Side-chain changes in a nanobody designed against a DUF4143 domain-containing protein

The target is a DUF4143 domain-containing protein from Pseudomonadota: MRMGNLWTTFVQFVVSKVAHSEKIHLQVDLSEQSDLSAEDGLIFRALCQFVWIQGDFLPLIFDVENEIYTKQGITRSTLKRLEEIDLVVFESDGFIKKGYGKHTRLFYDGKPTKIGFQRDADNYLDLGHVLLTERGKKLALNFKVPGNQQFYEYVITRWFQQGLILSSIQVGRNRAANSLNYTCSIKE

The starting nanobody, numbered sequentially like the target, is: EVQLVESGGGLVQPGGSLTLSCAASGFTVSSYVMAWYRQAPGKKRELVAYITPSGYKDYMKSVKGRFTISRDNAKNSVYLQMNSLRAEDTAVYYCAAQELFSPIQYWGQGTLVTVSS

Predicted structure:
């Protein structure tokens, strides 16, 4: 058995499970660059459900013990495993992104959310406890993972409770439920 | 017109249980984020639990494992099952409703829960 191509196996598994709508080209660079167990690949795919996009991938993992995460197999233990294989960085104190003006925009599952802050400048956004490494970002580019509606509602509700002003900028109507939008895809 | 009517409050001994009910009219409870808040005298109102349109539930830390929020769409009602009650749970409990991206929250009149020996 060739132990070195678990990433290629995981990519083929994901492709077989999620898409006839677009073919993912399983290229030489995937088969040659990663050695990921099937179990580790499934954990990382589960993490991709929680990725918001703002120029970069932002896995919003707030309360790690919350059932929104643990029901999907994302726990402190599985995050530690992803950290050991250099896919994520976990910080017990969490990550904060600073320097926001009055408004910003994040995308989830192809849907933009506009955030209004209370102050005109010097605002920050809690990013939770997880960032992707460079290896993790490269891996995430190859996944198309359907959004998680309960997680989406959890994040929006959490932001509202923090006093943020929210609106959903309509891009593609609720027809998104009939055509899958991929959470980890970056759209330009 | 949106209306929320709470019921089920009362006096209960520590360790006891109560079920609060919130009957809603003017909207469908499954289309809103439905929440229970509480306010003890002289304290800030605090979020106790909520349930989202898709059914995700969350709780404040001190009540998790003791309280359960639930929804009955046929009765257009939301419930808070409170078990293992403590003196610190004494408060007026309010039902609240909010659409996901709306700044407008609707509130009930409140129902008093007293936990005392």
């Amino acid at each position: 058995m060739r132990m070195g191509n678990l990433w290629t196996t995981f990519v083929q598994f994901v492709v077989s499970k999620v898409a006839h709508s677009e073919k993912i080209h399983l290229q030489v660079d995937l088969s040659e660059q990663s050695d990921l167990s099937a179990e580790d690949g499934l954990i990382f795919r589960a993490l991709c459900q929680f990725v918001w996009i703002q120029g970069d991938f932002l896995p919003l993992i707030f309360d790690v013990e919350n059932e929104i995460y643990t029901k999907q197999g994302i726990t402190r233990s599985t995050l530690k495993r992803l950290e050991e294989i250099d896919l994520v960085v976990f910080e017990s104190d969490g990550f904060i992104k600073k320097g926001y003006g009055k408004h910003t925009r994040l995308f989830y599952d192809g849907k933009p959310t506009k955030i209004g802050f209370q102050r005109d400048a010097d605002n920050y956004l809690d990013l939770g406890h997880v960032l992707l490494t460079e290896r993790g970002k490269k891996l995430a580019l190859n996944f198309k993972v359907p959004g998680n509606q309960q997680f989406y509602e959890y994040v929006i509700t959490r932001w509202f409770q923090q006093g943020l002003i929210l609106s959903s900028i309509q891009v593609g109507r609720n027809r998104a439920a009939n055509s899958l939008n991929y959470t980890c895809s970056i759209k330009e | 017109e949106v209306q929320l009517v709470e019921s089920g409050g009362g006096l209960v001994q520590p360790g006891g249980s109560l079920t609060l009910s919130c009957a809603a009219s003017g909207f469908t409870v499954s289309s809103y984020v439905m929440a229970w808040y509480r306010q003890a005298p002289g304290k800030k109102r605090e979020l106790v639990a909520y349930i989202t349109p898709s059914g995700y539930k969350d709780y404040m830390k001190s009540v998790k494992g003791r309280f359960t929020i639930s929804r009955d769409n046929a009765k257009n009602s939301v419930y808070l099952q409170m078990n293992s009650l403590r003196a610190e749970d004494t408060a007026v409990y309010y039902c609240a409703a909010q659409e996901l991206f709306s700044p407008i929250q609707y509130w009930g009149q409140g129902t008093l829960v007293t936990v005392s020996s």

All structures and shifts in binding described here are computed predictions, untested by experiment.

The first mutant takes the starting nanobody as its template and makes two CDR3 changes, Gln98Tyr and Ser102Met. Gln98 rests against target Phe160, which Ser102 only grazes. Computed binding goes down. Both new residues keep these contacts, but framework Tyr37 loses its hydrogen bond to target Gln161, which may account for the decline.

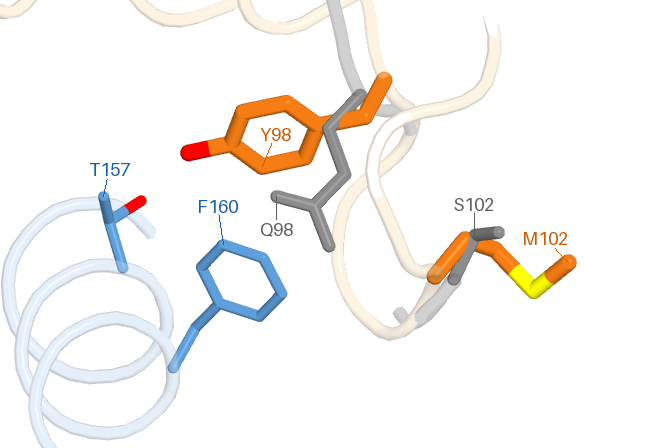
Gln98Tyr and Ser102Met, with old side chains in gray, new ones in orange, and target Thr157 and Phe160 in blue. Only one of the repeated predictions is pictured each time, with dashes for its possible hydrogen bonds; the text goes by what most predictions agree on, which may be fewer bonds.

Leu100Ser replaces a CDR3 leucine that lies against target Glu153 and Ile156. The change is predicted to be severely damaging. No reliable binding pose emerges, perhaps because a small polar serine cannot cover this part of the target helix as leucine does.

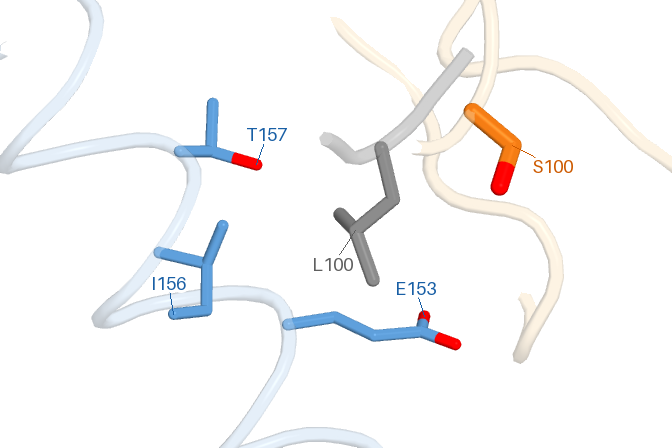
Leu100Ser, laid onto the template's pose, with target Glu153, Ile156 and Thr157.

Pro103Gln alters a CDR3 residue in marginal contact with target Phe160. It is predicted to be advantageous, and this mutant becomes the template. Gln103 lies against Ile165 in a target strand, suggesting that the longer, more flexible residue reaches surface that proline leaves uncovered.

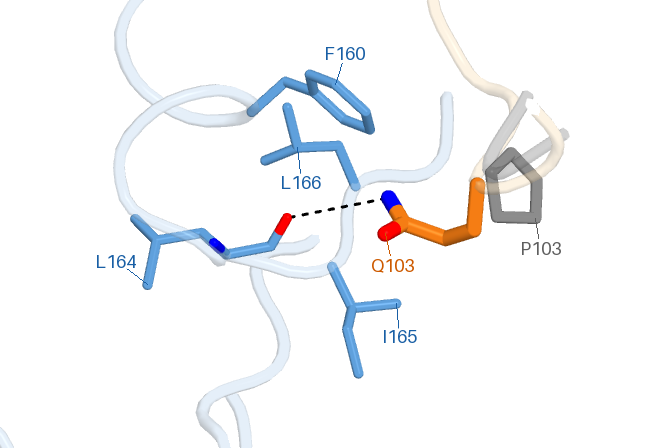
Pro103Gln beside target Phe160, Leu164, Ile165 and Leu166.

In CDR2, Ser54Gly removes a side chain hydrogen-bonded to target Glu153, at a position that also makes backbone bonds to target Gln150 and Glu153. Computed binding falls sharply. The backbone bonds survive, but the hydroxyl's bond disappears, as do the links from binder Tyr37, Asp58 and Gln105 to target Gln161, Asn66 and Phe160, respectively. Serine may therefore help seat the whole nanobody.

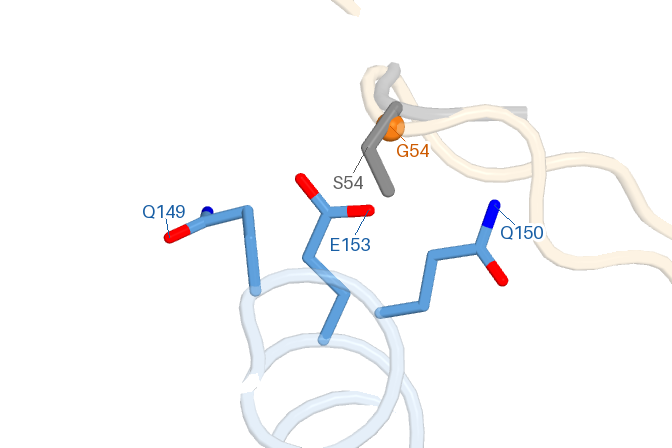
Ser54Gly with target Gln149, Gln150 and Glu153.

Leu100Phe and Phe101Tyr enlarge adjacent CDR3 residues. Leu100 touches target Glu153 and Ile156, while Phe101 spans target Tyr152, Ile156 and the strand from Leu166 to Ser168. The pair is predicted to destabilize the complex. Phe100 adds contact with Tyr152, but Tyr101 retains only Tyr152 and Ser168. Either the neighboring bulk or the new hydroxyl could displace the ring from nonpolar Ile156 and Leu166.

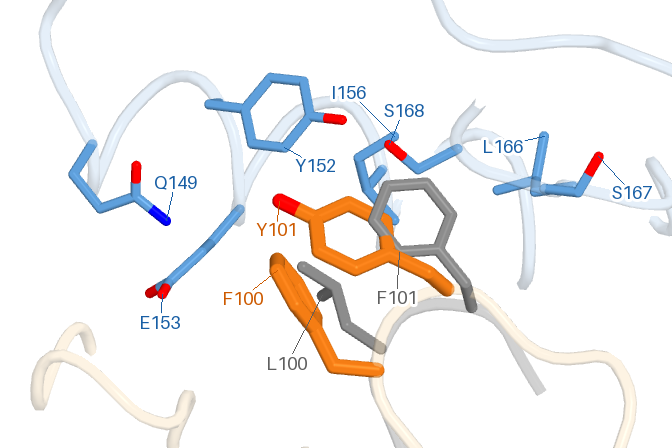
Leu100Phe and Phe101Tyr with target Tyr152, Glu153, Ile156 and Leu166 to Ser168.

The next mutant combines Asp58Gly with the reversion Gln103Pro. Asp58 in CDR2 hydrogen-bonds to target Asn66, and Gln103 contacts target Ile165. The mutant is inferior by the score. Neither replacement holds a lasting contact with the target, so either loss could be responsible.

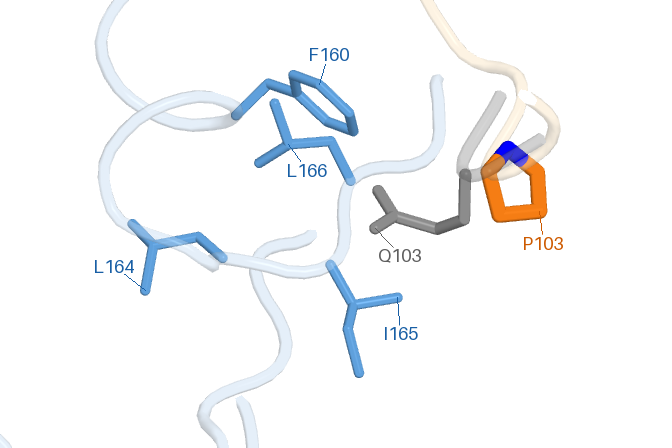
Gln103Pro beside target Phe160, Leu164, Ile165 and Leu166.

Tyr56Phe is paired with Ile104Thr. Tyr56 in CDR2 hydrogen-bonds to target Asn66 and nestles among target Ile68, Gln150 and Tyr154, whereas Ile104 in CDR3 has no persistent partner on the target. Computed binding goes up, and both changes enter the template. Phe56 keeps the ring contacts without the hydrogen bond, and Thr104 remains unengaged. The hydroxyl thus seems dispensable, but the contacts neither explain the gain nor assign it to one change.

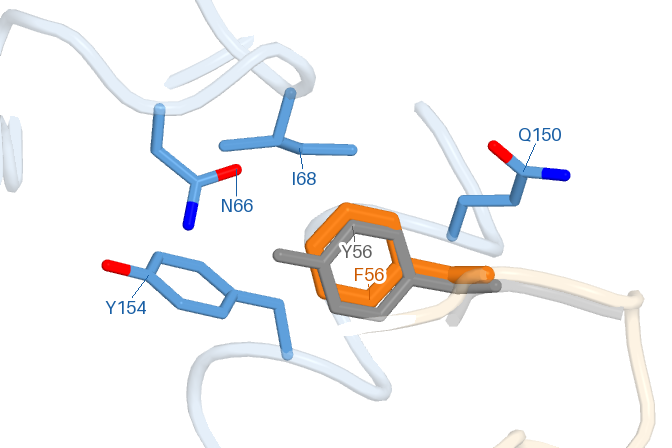
Tyr56Phe among target Asn66, Ile68, Gln150 and Tyr154.

Val33Tyr and Gln105Phe put aromatic rings into CDR1 and CDR3, where Val33 brushes target Thr157 and Gln105 leans on target Phe160. The combination is predicted to be highly damaging. The nanobody can no longer be placed with confidence. Crowding by one or both rings is a plausible cause.

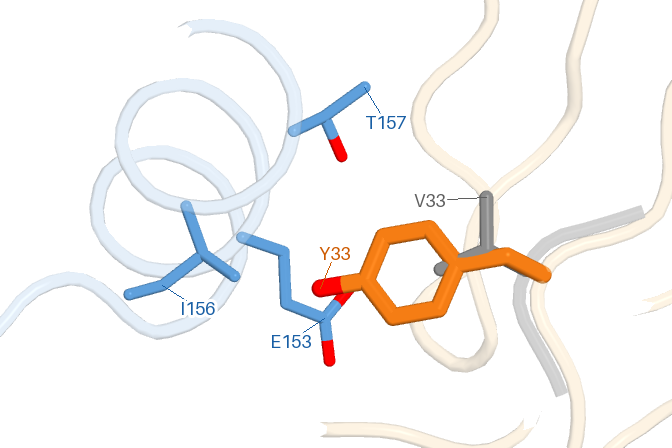
Val33Tyr near target Glu153, Ile156 and Thr157.

Phe101Ile substitutes a branched aliphatic side chain for the ring touching target Tyr152, Ile156 and Leu166 to Ser168. It is predicted to be tolerated without clear gain, so Phe101 stays. Isoleucine keeps all these partners except Tyr152, which binder Leu100 takes over. Nonpolar bulk appears to matter more here than aromaticity.

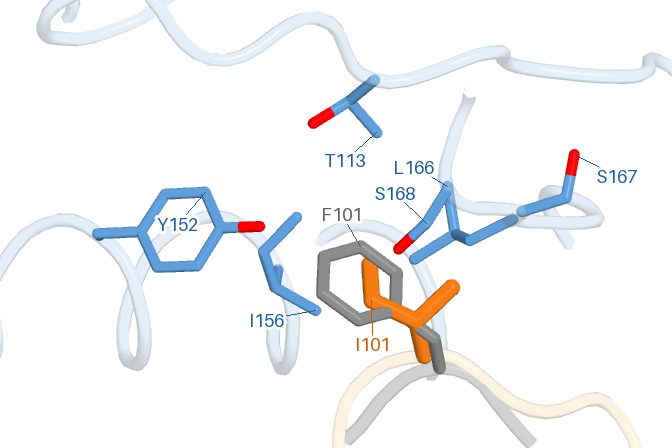
Phe101Ile with target Tyr152, Ile156 and Leu166 to Ser168.

Phe56His and Asp58Phe alter the CDR2 ring lying against target Ile68, Gln150 and Tyr154 and the aspartate bonded to target Asn66. Computed binding drops steeply. With no dependable pose, the cause can only be inferred: histidine brings polarity to a site that suits a nonpolar ring, while phenylalanine at 58 replaces a hydrogen-bond acceptor with bulk.

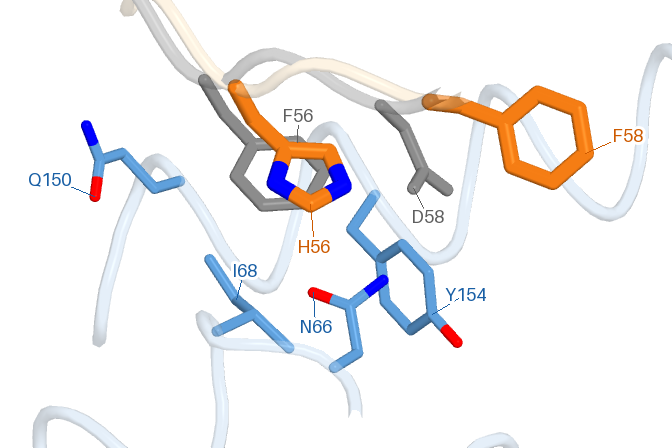
Phe56His and Asp58Phe with target Asn66, Ile68, Gln150 and Tyr154.

Gly55Ser in CDR2 accompanies Gln98Arg in CDR3. Gly55 skims target Gln150, and Gln98 sits against target Phe160. Together they are predicted to stabilize the complex, and both join the template. Ser55 remains peripheral, while Arg98 keeps the Phe160 contact and adds a hydrogen bond to target Thr157. Arginine's long chain and hydrogen-donating tip offer a likely explanation, although a contribution from serine cannot be excluded.

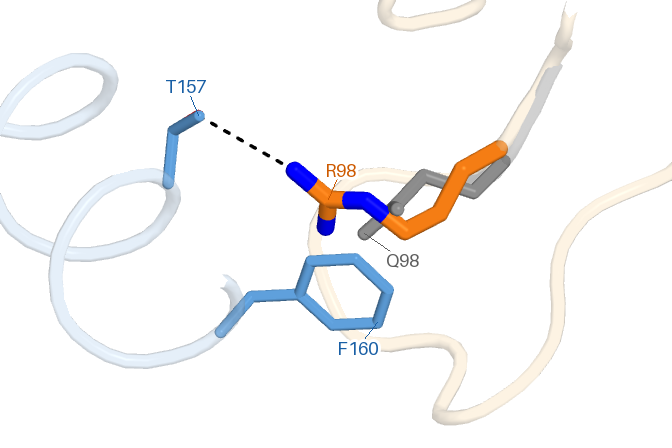
Gln98Arg beside target Thr157 and Phe160.

Thr52Tyr and Phe56Lys both fall in CDR2. Thr52 touches and hydrogen-bonds to target Glu153, and Phe56 covers target Ile68, Gln150 and Tyr154. This mutant is far inferior by the score, and its placement is uncertain. Tyrosine may be too large for the threonine's site, and charged lysine may be a poor substitute for a flat nonpolar ring.

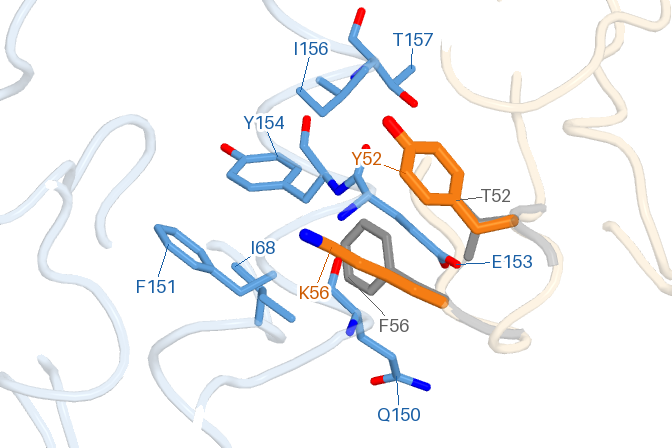
Thr52Tyr and Phe56Lys, laid onto the template's pose, with target Ile68, Gln150, Glu153 and Tyr154.

Tyr50Arg and Phe101Ser replace two aromatic residues. Tyr50 in CDR2 rests on target Thr157, and Phe101 bridges the target's helix at Tyr152 and Ile156 and its strand at Leu166 to Ser168. The pair is predicted to destabilize the complex greatly. No convincing arrangement is found, possibly because polar side chains cannot reproduce the rings' packing, though the two effects cannot be separated.

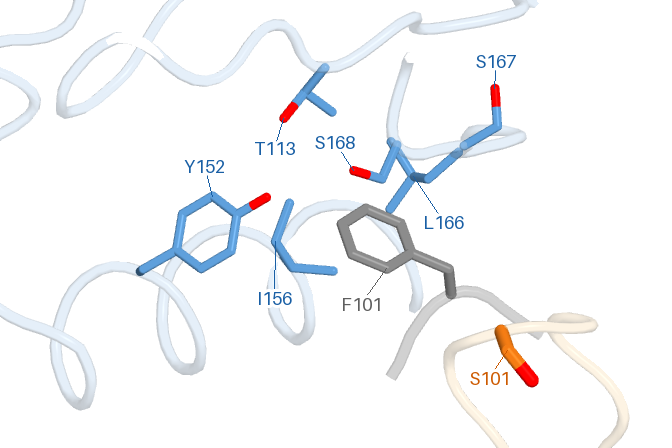
Phe101Ser, laid onto the template's pose, with target Tyr152, Ile156 and Leu166 to Ser168.

Phe101Met puts a flexible nonpolar chain in place of the ring between that same target helix and strand. Computed binding is essentially unchanged, and the template is retained. Met101 contacts target Ile156 and Leu166 to Ser168 but not Tyr152. Elsewhere, binder Pro53 loses contact with target Glu153, and Arg98 loses its bond to target Thr157, which suggests that neither interaction is essential.

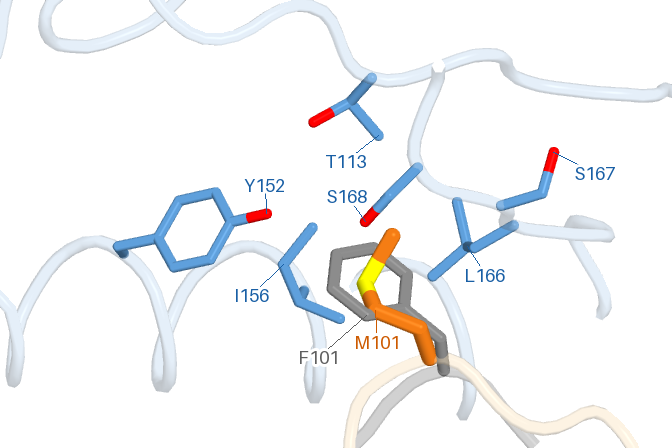
Phe101Met with target Tyr152, Ile156 and Leu166 to Ser168.

Ser54Gly is next combined with Arg98Tyr. Ser54 bonds to target Gln150 and Glu153, while Arg98 engages target Thr157 and Phe160. Computed binding goes down a long way. The backbone bonds at 54 and the Phe160 contact persist, but the pose shifts, the serine's side-chain bond to Glu153 and the bond to Thr157 vanish, and binder Tyr37 releases target Gln161. Since Ser54Gly alone is very costly in an earlier template, it may explain much of this loss.

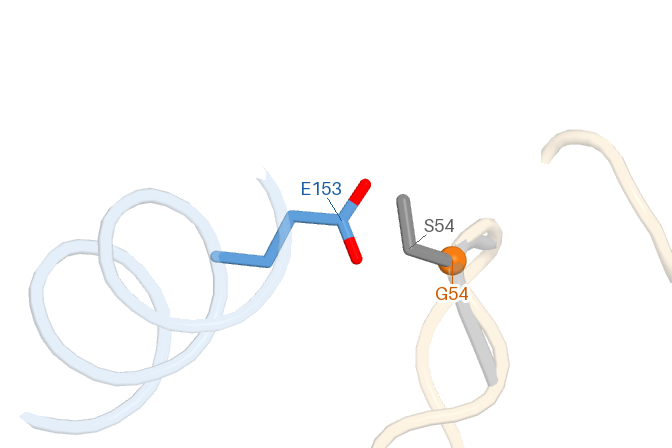
Ser54Gly beside target Glu153, with the old binder laid onto the new pose.

Tyr50Phe removes the hydroxyl from the ring on target Thr157, and Phe101Thr shortens the residue spanning target Tyr152, Ile156 and Leu166 to Ser168. The mutant is predicted to be damaging. Phe50 still meets Thr157, whereas Thr101 reaches only Ser167 and Ser168. Lost hydrophobic contact at 101 is the likelier cause, although neither change is tested alone.

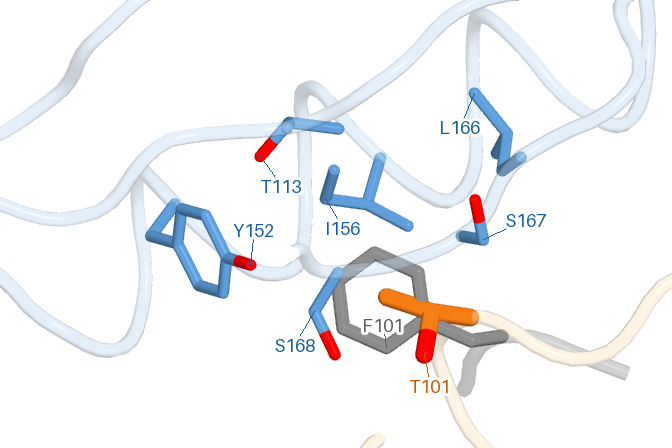
Phe101Thr with target Tyr152, Ile156 and Leu166 to Ser168.

Phe101Leu exchanges the same ring, with its helix and strand contacts, for another aliphatic group. The change is predicted to be neutral and is not adopted. Leu101 gives up target Tyr152, and binder Arg98 loses its bond to target Thr157. Like isoleucine and methionine, however, leucine still covers target Ile156 and Leu166 to Ser168, which seems to be sufficient.

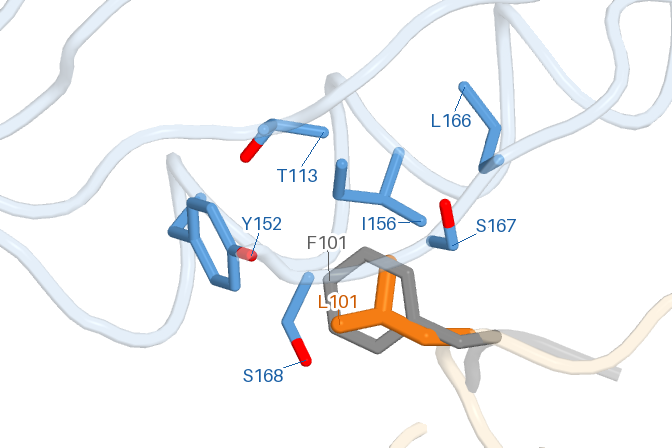
Phe101Leu with target Tyr152, Ile156 and Leu166 to Ser168.

Ser55Glu introduces a negative charge at a CDR2 position in light contact with target Gln150. Computed binding stays about level, and the template keeps serine. Glutamate makes the same glancing contact, probably leaving its charge exposed to solvent.

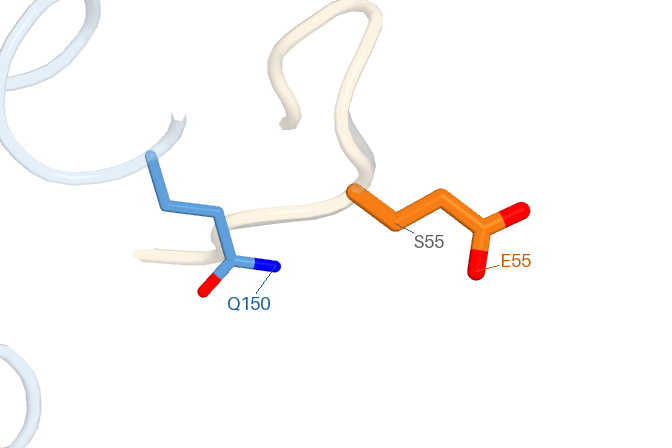
Ser55Glu beside target Gln150.

The best design carries Gly55Ser, Tyr56Phe, Gln98Arg, Pro103Gln and Ile104Thr. It is predicted to bind far better than the starting nanobody, and its interface is modelled with confidence.

Its sequence is: EVQLVESGGGLVQPGGSLTLSCAASGFTVSSYVMAWYRQAPGKKRELVAYITPSSFKDYMKSVKGRFTISRDNAKNSVYLQMNSLRAEDTAVYYCAARELFSQTQYWGQGTLVTVSS

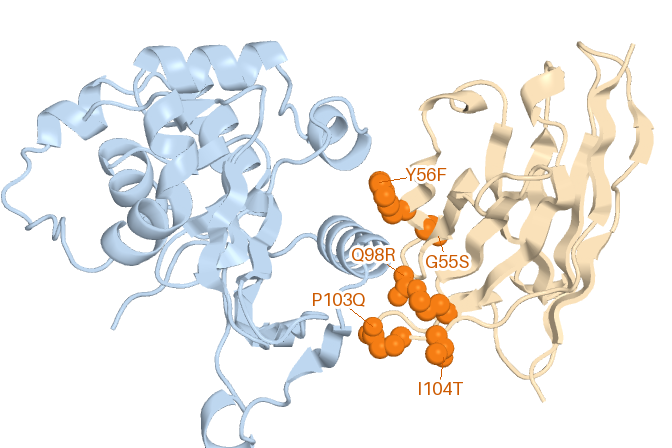
The final complex, with the target in pale blue, the binder in pale orange and side chains that differ from the start as orange spheres.

The predictions favor a binder that combines hydrogen bonds and nonpolar cover along the target's helical surface from Gln150 to Gln161. In CDR2, this means small hydroxyl residues at 52 and especially 54 to engage target Glu153, a ring at 50 over target Thr157, a nonpolar ring at 56 against target Ile68 and Tyr154, and aspartate at 58 for target Asn66. Position 55 accepts either serine or glutamate. Framework Tyr37 and Leu47 complete this side by contacting target Gln161.

In CDR3, the predictions favor leucine at 100 and a sizable hydrophobic residue at 101 that reaches both target Ile156 and Leu166, with phenylalanine, isoleucine, methionine and leucine serving about equally. Glutamine at 103 extends the interface to target Ile165, while arginine at 98 and glutamine at 105 lie against target Phe160.

The clearest changes to avoid are glycine at 54 and serine at 100, each very damaging to computed binding by itself. Paired changes also argue, less decisively, against small polar residues or tyrosine at 101, histidine or lysine at 56, arginine at 50, glycine at 58, and new aromatic bulk at 33, 52, 58, 98, 100 or 105.